The binder covered a mostly helical face of L-rhamnose mutarotase, along with a neighboring pocket lined by aromatic and aliphatic side chains. It was a minibinder of 77 residues, with its first helix lying across that face and its C-terminal tail reaching toward the target's strands. All structures and all effects on binding described here were computed with a model rather than measured.

Target sequence: MQRVCFLLKVRRDRIAEYRERHAAVWPEMCEALSATGWHNYSLFLRDDGLLVGYLETEDFAAARSGMEATEVNARWQAEMGPLFESLDGDRPDEAMKPLTEVFHLA

Starting binder: SNIEGMDPEQLERMLEYAKELFRYLQERGMPDEEEEEEMKRLIAELERILERKEDEEEARRILRELMSAMSKFFVFV

This is the structural model for those sequences.
């Protein structure tokens, strides 16, 4: 089981919309995430737009690949993409780049 | 459903979603020149196959490659 943590940035002027969209995430989206191996998936939002994602999975590359193949994800991405901005002001190499785990307590 | 099970109508909808997302990525300058050209190539090829009602299996393969190329920027978030 891998633990995955990543950072994204929600535009400050779109934070309210981001919250509203996540108050009622589509059941089809939740089903797709579960079926493709995303477990204990949590999104935490700081009030300046910093977004922290955490999940547990058997294989993150496979979990991402599974979601990439679904219509529900494509639909969600088309709607949600505009809410995000670059984290550091430069073009990012990868949006969901996993952070290095430096400590774990079971 | 996933790409493997999509009929032509579903494939066309996926193409439209992909084009919308690509436009957004372009406007924000997120893909580099090589990534942008690859996405354009995949979109054009997929459009051609679907418009001509050609090999559905090839269309699914191209769509998988396109979604994979774009998803490095986003998944469910």
């Amino acid at each position: 089981m891998q633990r995955v943590c990543f950072l994204l940035k929600v535009r400050r002027d779109r934070i309210a919309e981001y919250r509203e969209r996540h108050a009622a995430v589509w059941p089809e989206m939740c089903e797709a995430l579960s079926a493709t191996g995303w477990h204990n998936y949590s999104l935490f939002l700081r009030d300046d737009g910093l977004l922290v994602g955490y999940l547990e999975t058997e294989d993150f590359a496979a979990a991402r690949s599974g979601m990439e193949a679904t219509e529900v994800n494509a639909r969600w991405q088309a709607e949600m993409g505009p809410l995000f901005e670059s984290l550091d002001g430069d073009r990012p190499d990868e949006a969901m780049k996993p952070l290095t785990e430096v400590f774990h307590l079971a | 459903s996933n790409i493997e099970g999509m009929d032509p109508e579903q494939l066309e909808r996926m193409l439209e979603y992909a084009k919308e997302l690509f436009r957004y990525l372009q406007e924000r300058g997120m893909p580099d020149e090589e990534e942008e050209e690859e996405m354009k190539r995949l979109i054009a090829e997929l459009e051609r196959i679907l418009e001509r009602k050609e090999d559905e299996e090839e269309a699914r393969r191209i769509l998988r490659e396109l979604m994979s190329a774009m998803s490095k920027f986003f998944v469910f978030v």

At the outset, the binder's N-terminal loop and first helix gathered around target Ala69, Glu71 and Ala74, while its tail met target Tyr41, Gln77 and Phe84. Each variant was made from the running best, initially this starting design, and compared with it.

Gln10Glu, in the first helix, was predicted to impair binding. Gln10 had only grazed target Glu71, and the variant could not be placed reliably on the target. A new negative charge beside that glutamate may have been repelled.

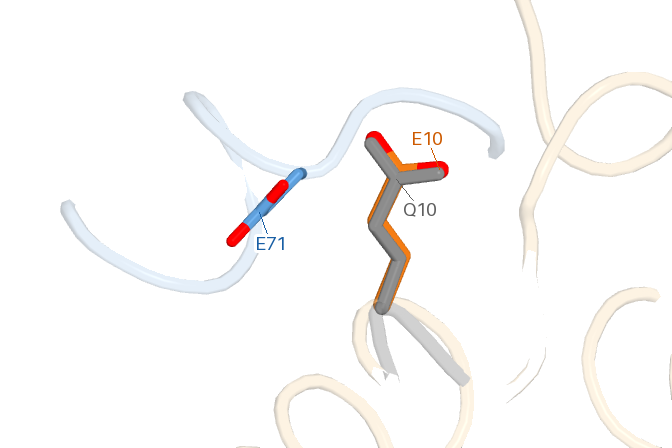
Gln10Glu is overlaid on the earlier pose near target Glu71, with the old side chain gray, the new one orange and the target residue blue. Here and below, any dashes link polar atoms that lie close in one sampled model; the text goes by what most predictions agree on, which may be fewer bonds.

With Arg13His, a turn further along, predicted binding was weaker. Arg13 had formed a salt bridge with target Glu71, whereas the variant had no dependable bound arrangement. Histidine is shorter and mostly uncharged at neutral pH, so it probably could not replace that pairing.

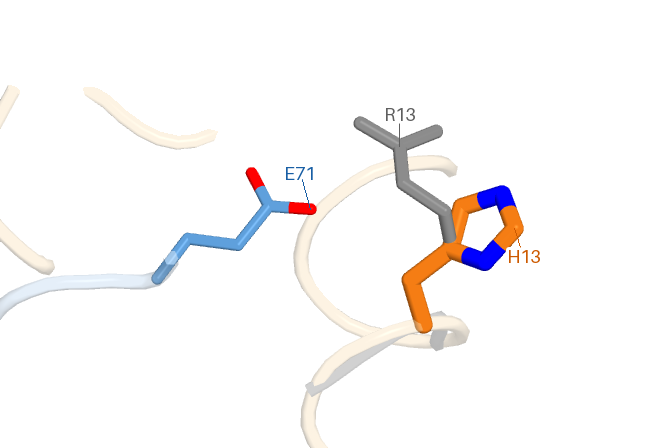
Arg13His is overlaid on the earlier pose beside target Glu71.

Met14Glu was computed to be unfavorable. From the first helix, Met14 had rested against target Glu71 and Ala74. The variant's placement was uncertain, but the swap presumably traded useful nonpolar contact for a charge ill suited to an acidic neighbor.

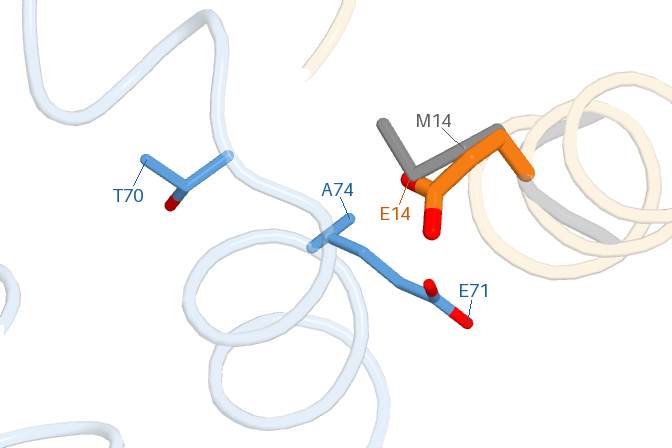
Met14Glu is superimposed on the earlier pose with target Thr70, Glu71 and Ala74.

In the third helix, Ser68Asn was expected to hurt. The serine had made only marginal contact with target Glu68, and the model found no convincing position for the variant. So faint a contact did not explain the loss.

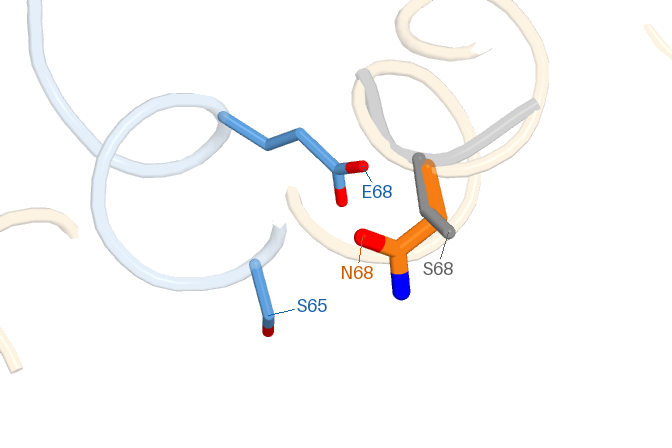
Ser68Asn is laid over the earlier pose near target Ser65 and Glu68.

Ser1Gln + Met30Lys, both in loops, gave weaker predicted binding. The original residues had hydrogen-bonded through their backbones, Ser1 to target Glu71 and Met30 to target Arg91. The new complex was poorly defined. Lysine near an arginine might have been repelled, but neither swap was tested alone, and the starting design remained the running best.

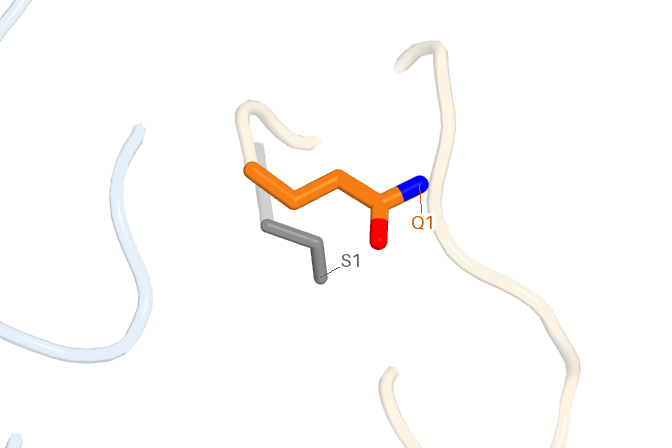
Ser1Gln is shown with no target residue close enough to be drawn.

Lys72Pro, at the base of the tail, was predicted to improve binding and became the running best. Lys72 had shared a backbone hydrogen bond with target Ala95, while the proline only brushed target Arg64, Asp93 and Glu94. These contacts did not account for the gain. Because its ring restricts backbone rotation, proline may have helped direct the tail toward the pocket.

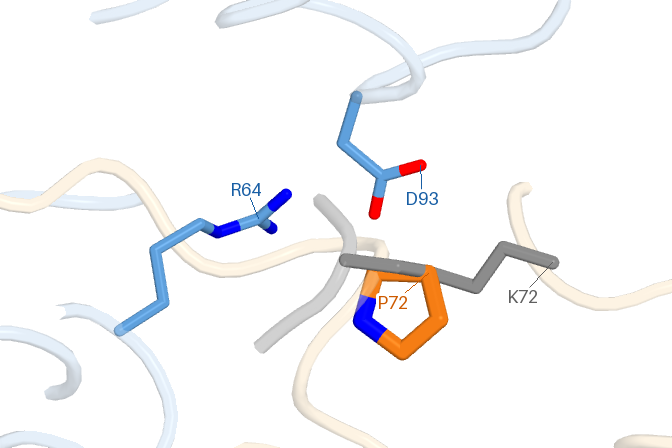
Lys72Pro is shown with target Arg64 and Asp93.

On that background, Met6Ile was computed to be unfavorable. Met6, in the N-terminal loop, had leaned against target Glu71, and the variant could not be positioned with confidence. Isoleucine is also hydrophobic, but it branches close to the backbone and perhaps lacked methionine's flexible reach.

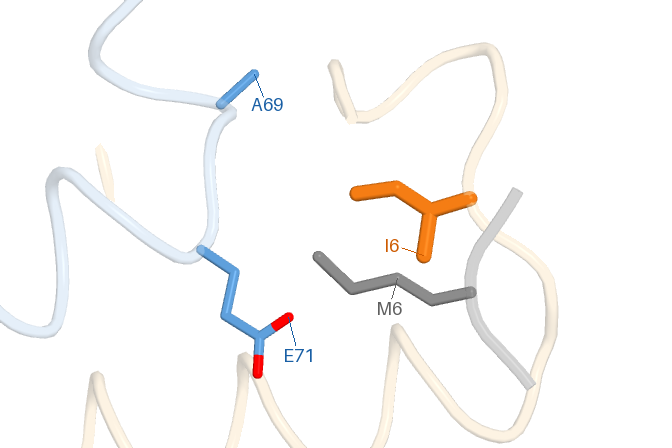
Met6Ile appears beside target Ala69 and Glu71.

For Met14Lys + Glu35Thr, predicted binding was far weaker. Met14 had lain against target Glu71 and Ala74, and Glu35, in the second helix, had formed a salt bridge with target Arg91. No trustworthy complex emerged. Replacing a nonpolar contact residue and removing a charge partner could both have been costly, although their shares could not be separated.

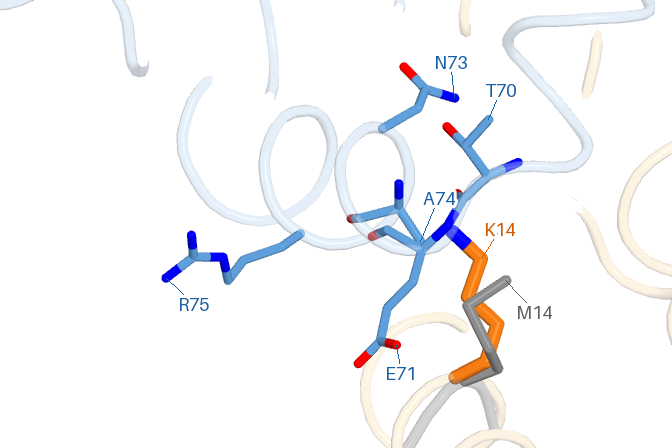
Met14Lys is overlaid on the earlier pose among target Thr70, Glu71, Asn73, Ala74 and Arg75.

With Leu21Tyr + Val77Leu, predicted binding was far stronger, and both swaps joined Pro72 in the running best. In the first helix, Tyr21 kept the leucine's contacts with target Gln77 and Ala78. More changed at the tip of the tail, where Val77 had touched target Leu43 and Phe84 and made a backbone hydrogen bond to target His22. Leu77 nestled among target Val25, Met29, Leu33, Tyr41, Leu43 and Trp76, and its backbone bonded to target Tyr18 as well as His22.

Elsewhere, binder Met67 gained contact with target Ala74. Leucine extends one carbon further than valine, so better filling of the hydrophobic pocket was a plausible explanation, but no variant isolated either swap and the credit belonged to the pair.

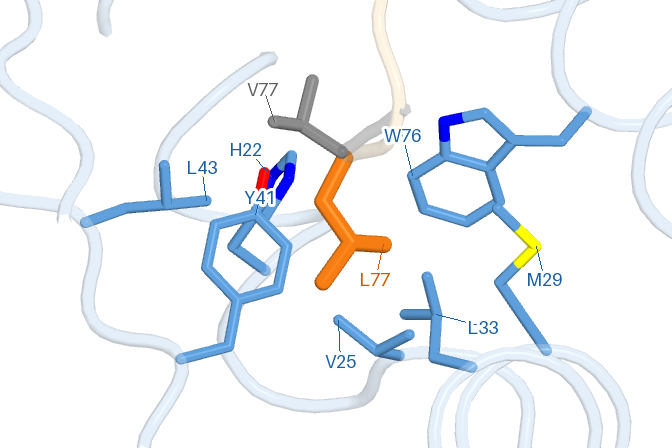
Val77Leu is surrounded by target His22, Val25, Met29, Leu33, Tyr41, Leu43 and Trp76.

Gly29Leu left predicted binding about the same and was not kept. The glycine, in the loop after the first helix, had no consistent contact with the target, and leucine merely skimmed target Pro92. The added side chain apparently buried too little surface to matter.

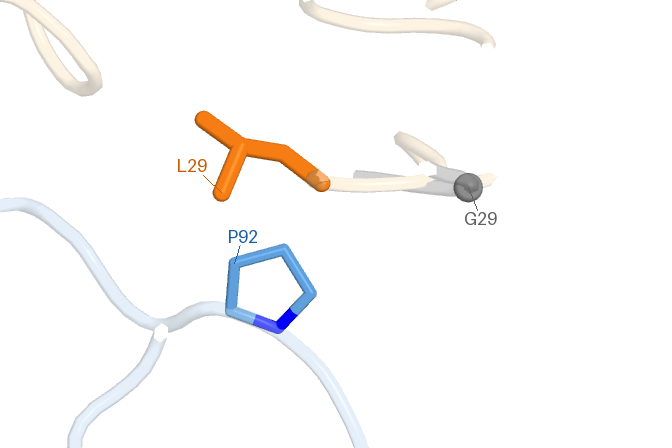
Gly29Leu is shown near target Pro92, with the old binder laid onto the new pose.

Phe76Tyr, in the tail, was computed to be favorable and was carried into the running best. Both rings fitted against target Trp38, Arg64, Met67, Asn73 and Met96, and the backbone hydrogen bond to target Tyr41 persisted. Tyrosine added a hydrogen bond to target Asn73, suggesting that a ring with a polar tip suited this partly polar site. Other shifts may also have counted: binder Tyr24 moved its hydrogen bond from target Gly81 to Arg11, and binder Tyr21 came into contact with Gly81.

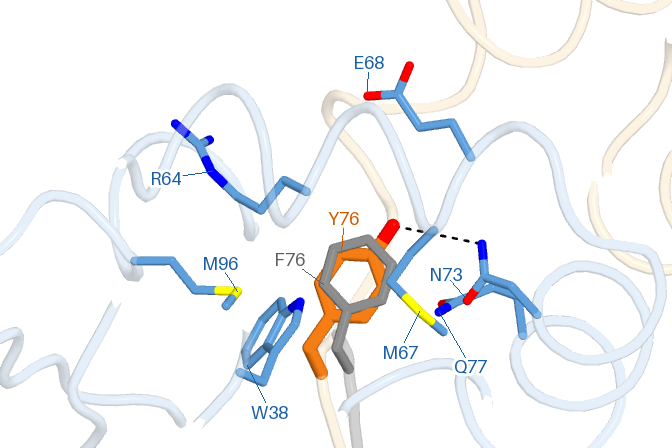
Phe76Tyr is shown among target Trp38, Arg64, Met67, Glu68, Asn73, Gln77 and Met96.

Back in the first helix, Tyr17Asp was predicted to impair binding. The tyrosine had spanned target Glu71, Ala74 and Arg75. Aspartate still touched Ala74 and Arg75 but brought a negative charge close to Glu71, and binder Arg13 no longer lay snugly against that glutamate. Repulsion and the loss of the broad ring probably both contributed.

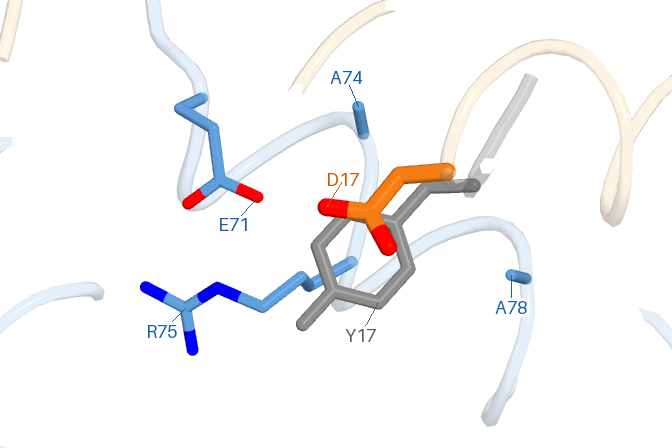
Tyr17Asp faces target Glu71, Ala74, Arg75 and Ala78.

The tail swap Phe74Arg was expected to hurt. Arginine retained the phenylalanine's contacts with target Glu68 and Gln77 and even added a salt bridge to Glu68, while contacts shifted around the binder's N-terminal loop and first helix. A charged group must shed water to enter an interface, and the new bridge may not have repaid that cost or replaced the ring's fit.

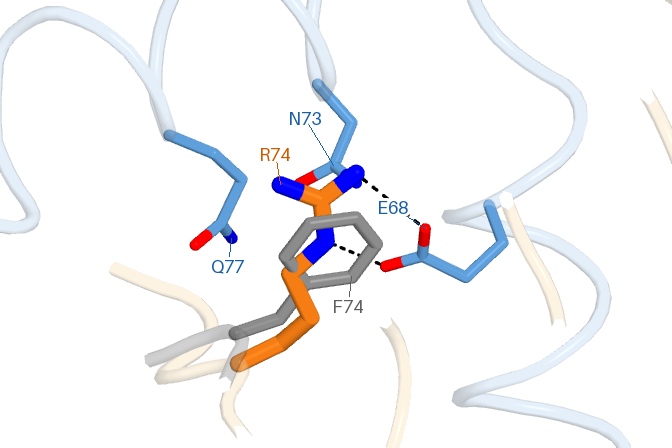
Phe74Arg appears with target Glu68, Asn73 and Gln77.

Tyr76Met weakened predicted binding. Methionine preserved the backbone bond to target Tyr41, stayed against target Trp38, Met67 and Met96, and reached Leu33. It gave up the contacts with target Arg64 and Asn73, including the hydrogen bond to the latter. A flexible hydrophobic chain seemed to satisfy only the nonpolar part of this site.

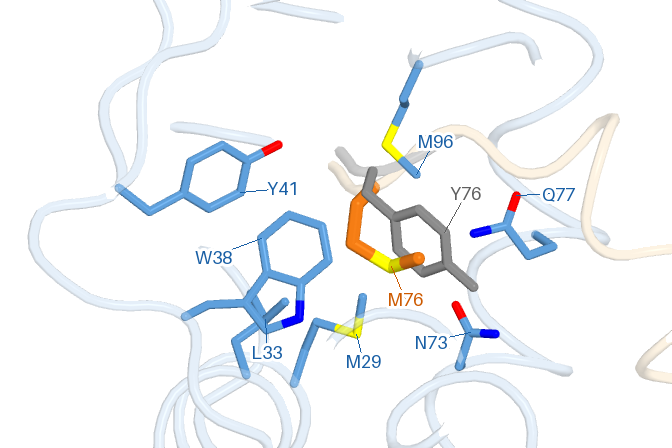
Tyr76Met is shown among target Met29, Leu33, Trp38, Tyr41, Asn73, Gln77 and Met96.

Glu20Arg was computed to be roughly neutral, so the running best stood. Either side chain lay against target Ala78 from the first helix, suggesting that charge mattered little there. The hydrogen bond between binder Tyr76 and target Asn73 also disappeared without an evident penalty, a reason for caution in attributing tyrosine's advantage to that bond alone.

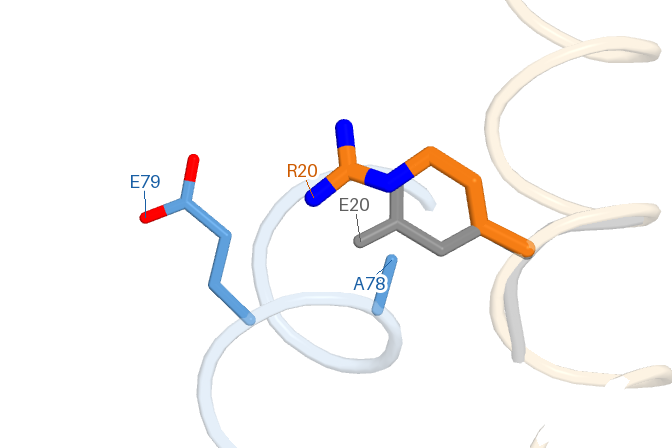
Glu20Arg lies beside target Ala78 and Glu79.

Tyr76Glu was predicted to impair binding severely. Glutamate kept contact with target Trp38 and Met96 but lost Arg64, Met67 and Asn73, as well as the backbone bond to target Tyr41 that phenylalanine, tyrosine and methionine had all made. Burying a carboxylate among largely nonpolar neighbors was probably costly enough to unsettle this part of the tail.

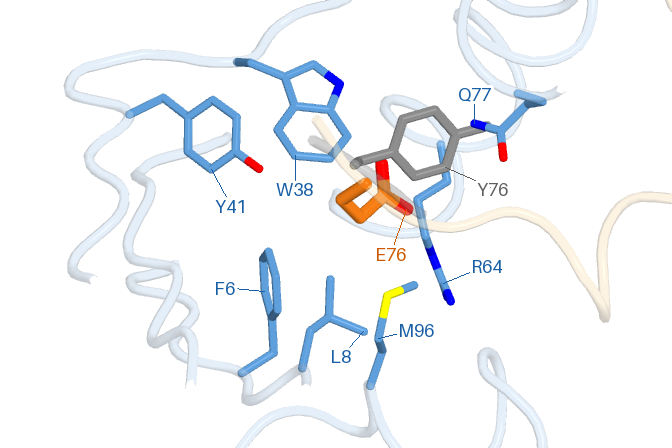
Tyr76Glu is drawn with target Phe6, Leu8, Trp38, Tyr41, Arg64, Gln77 and Met96.

Nearer the base of the tail, Phe73Met was computed to be unfavorable. Phe73 had pressed against target Arg91, whereas methionine made only glancing contact with target Ala95. An aromatic ring offers a flat face for an arginine to lie along, which methionine apparently could not reproduce.

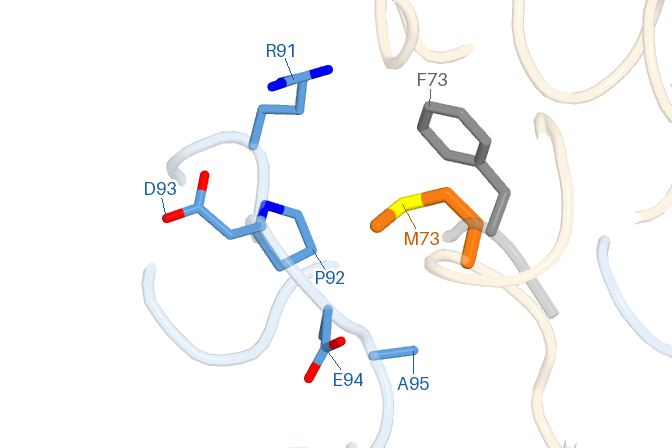
Phe73Met is shown beside the target stretch from Arg91 to Ala95.

Predicted binding was weaker with Phe73His + Tyr76Met. Histidine lost the contact with target Arg91 and only just reached target Ala95. Met76 kept its backbone bond to target Tyr41 and touched Trp38, Tyr41, Met67, Asn73 and Met96, but lacked tyrosine's contact with Arg64 and hydrogen bond to Asn73. Since Tyr76Met had been unfavorable alone, histidine's own effect remained uncertain.

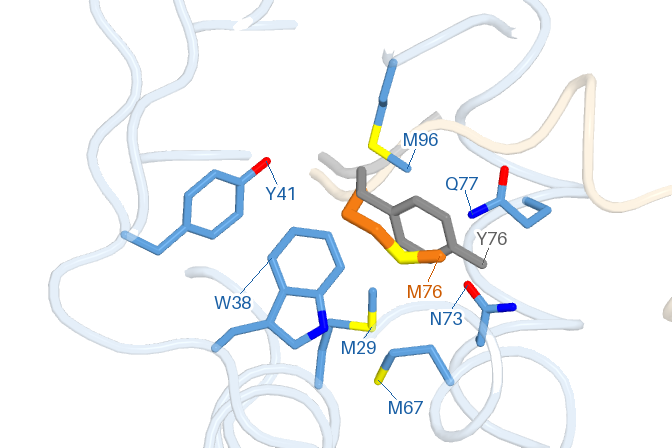
Tyr76Met appears among target Met29, Trp38, Tyr41, Met67, Asn73, Gln77 and Met96.

The best design overall carried Leu21Tyr + Lys72Pro + Phe76Tyr + Val77Leu. Its predicted binding was far stronger than that of the starting design, and its interface was modelled with confidence.

Final binder: SNIEGMDPEQLERMLEYAKEYFRYLQERGMPDEEEEEEMKRLIAELERILERKEDEEEARRILRELMSAMSPFFVYL

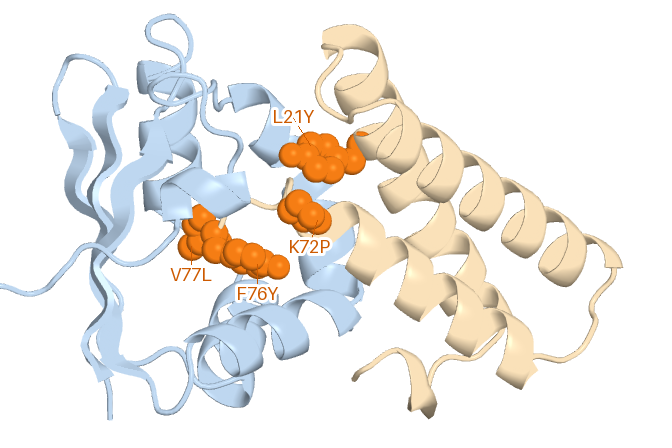
The whole final complex is shown with the target pale blue, the binder pale orange and the side chains that differ from the start as orange spheres.

Taken together, the predictions favored a binder anchored by a hydrophobic, aromatic tail. They preferred proline at position 72, phenylalanine at 73 against target Arg91, phenylalanine at 74 against target Glu68 and Gln77, and tyrosine at 76 beside target Trp38 and Asn73. Leucine at 77, seated in the nonpolar pocket, was favored jointly with tyrosine at 21 over target Gln77 and Ala78. In the preferred arrangement, the tail's backbone also hydrogen-bonded to target Tyr18, His22, Tyr41 and Gln77.

On the helical face around target Glu71, the predictions favored keeping methionine at binder positions 6 and 14, arginine at 13 and tyrosine at 17, while positions 20 and 29 tolerated the swaps tried without benefit. The changes to avoid were acidic side chains at 10, 14 or 17, the loss of aromatic rings from the tail and, especially, a negative charge at 76.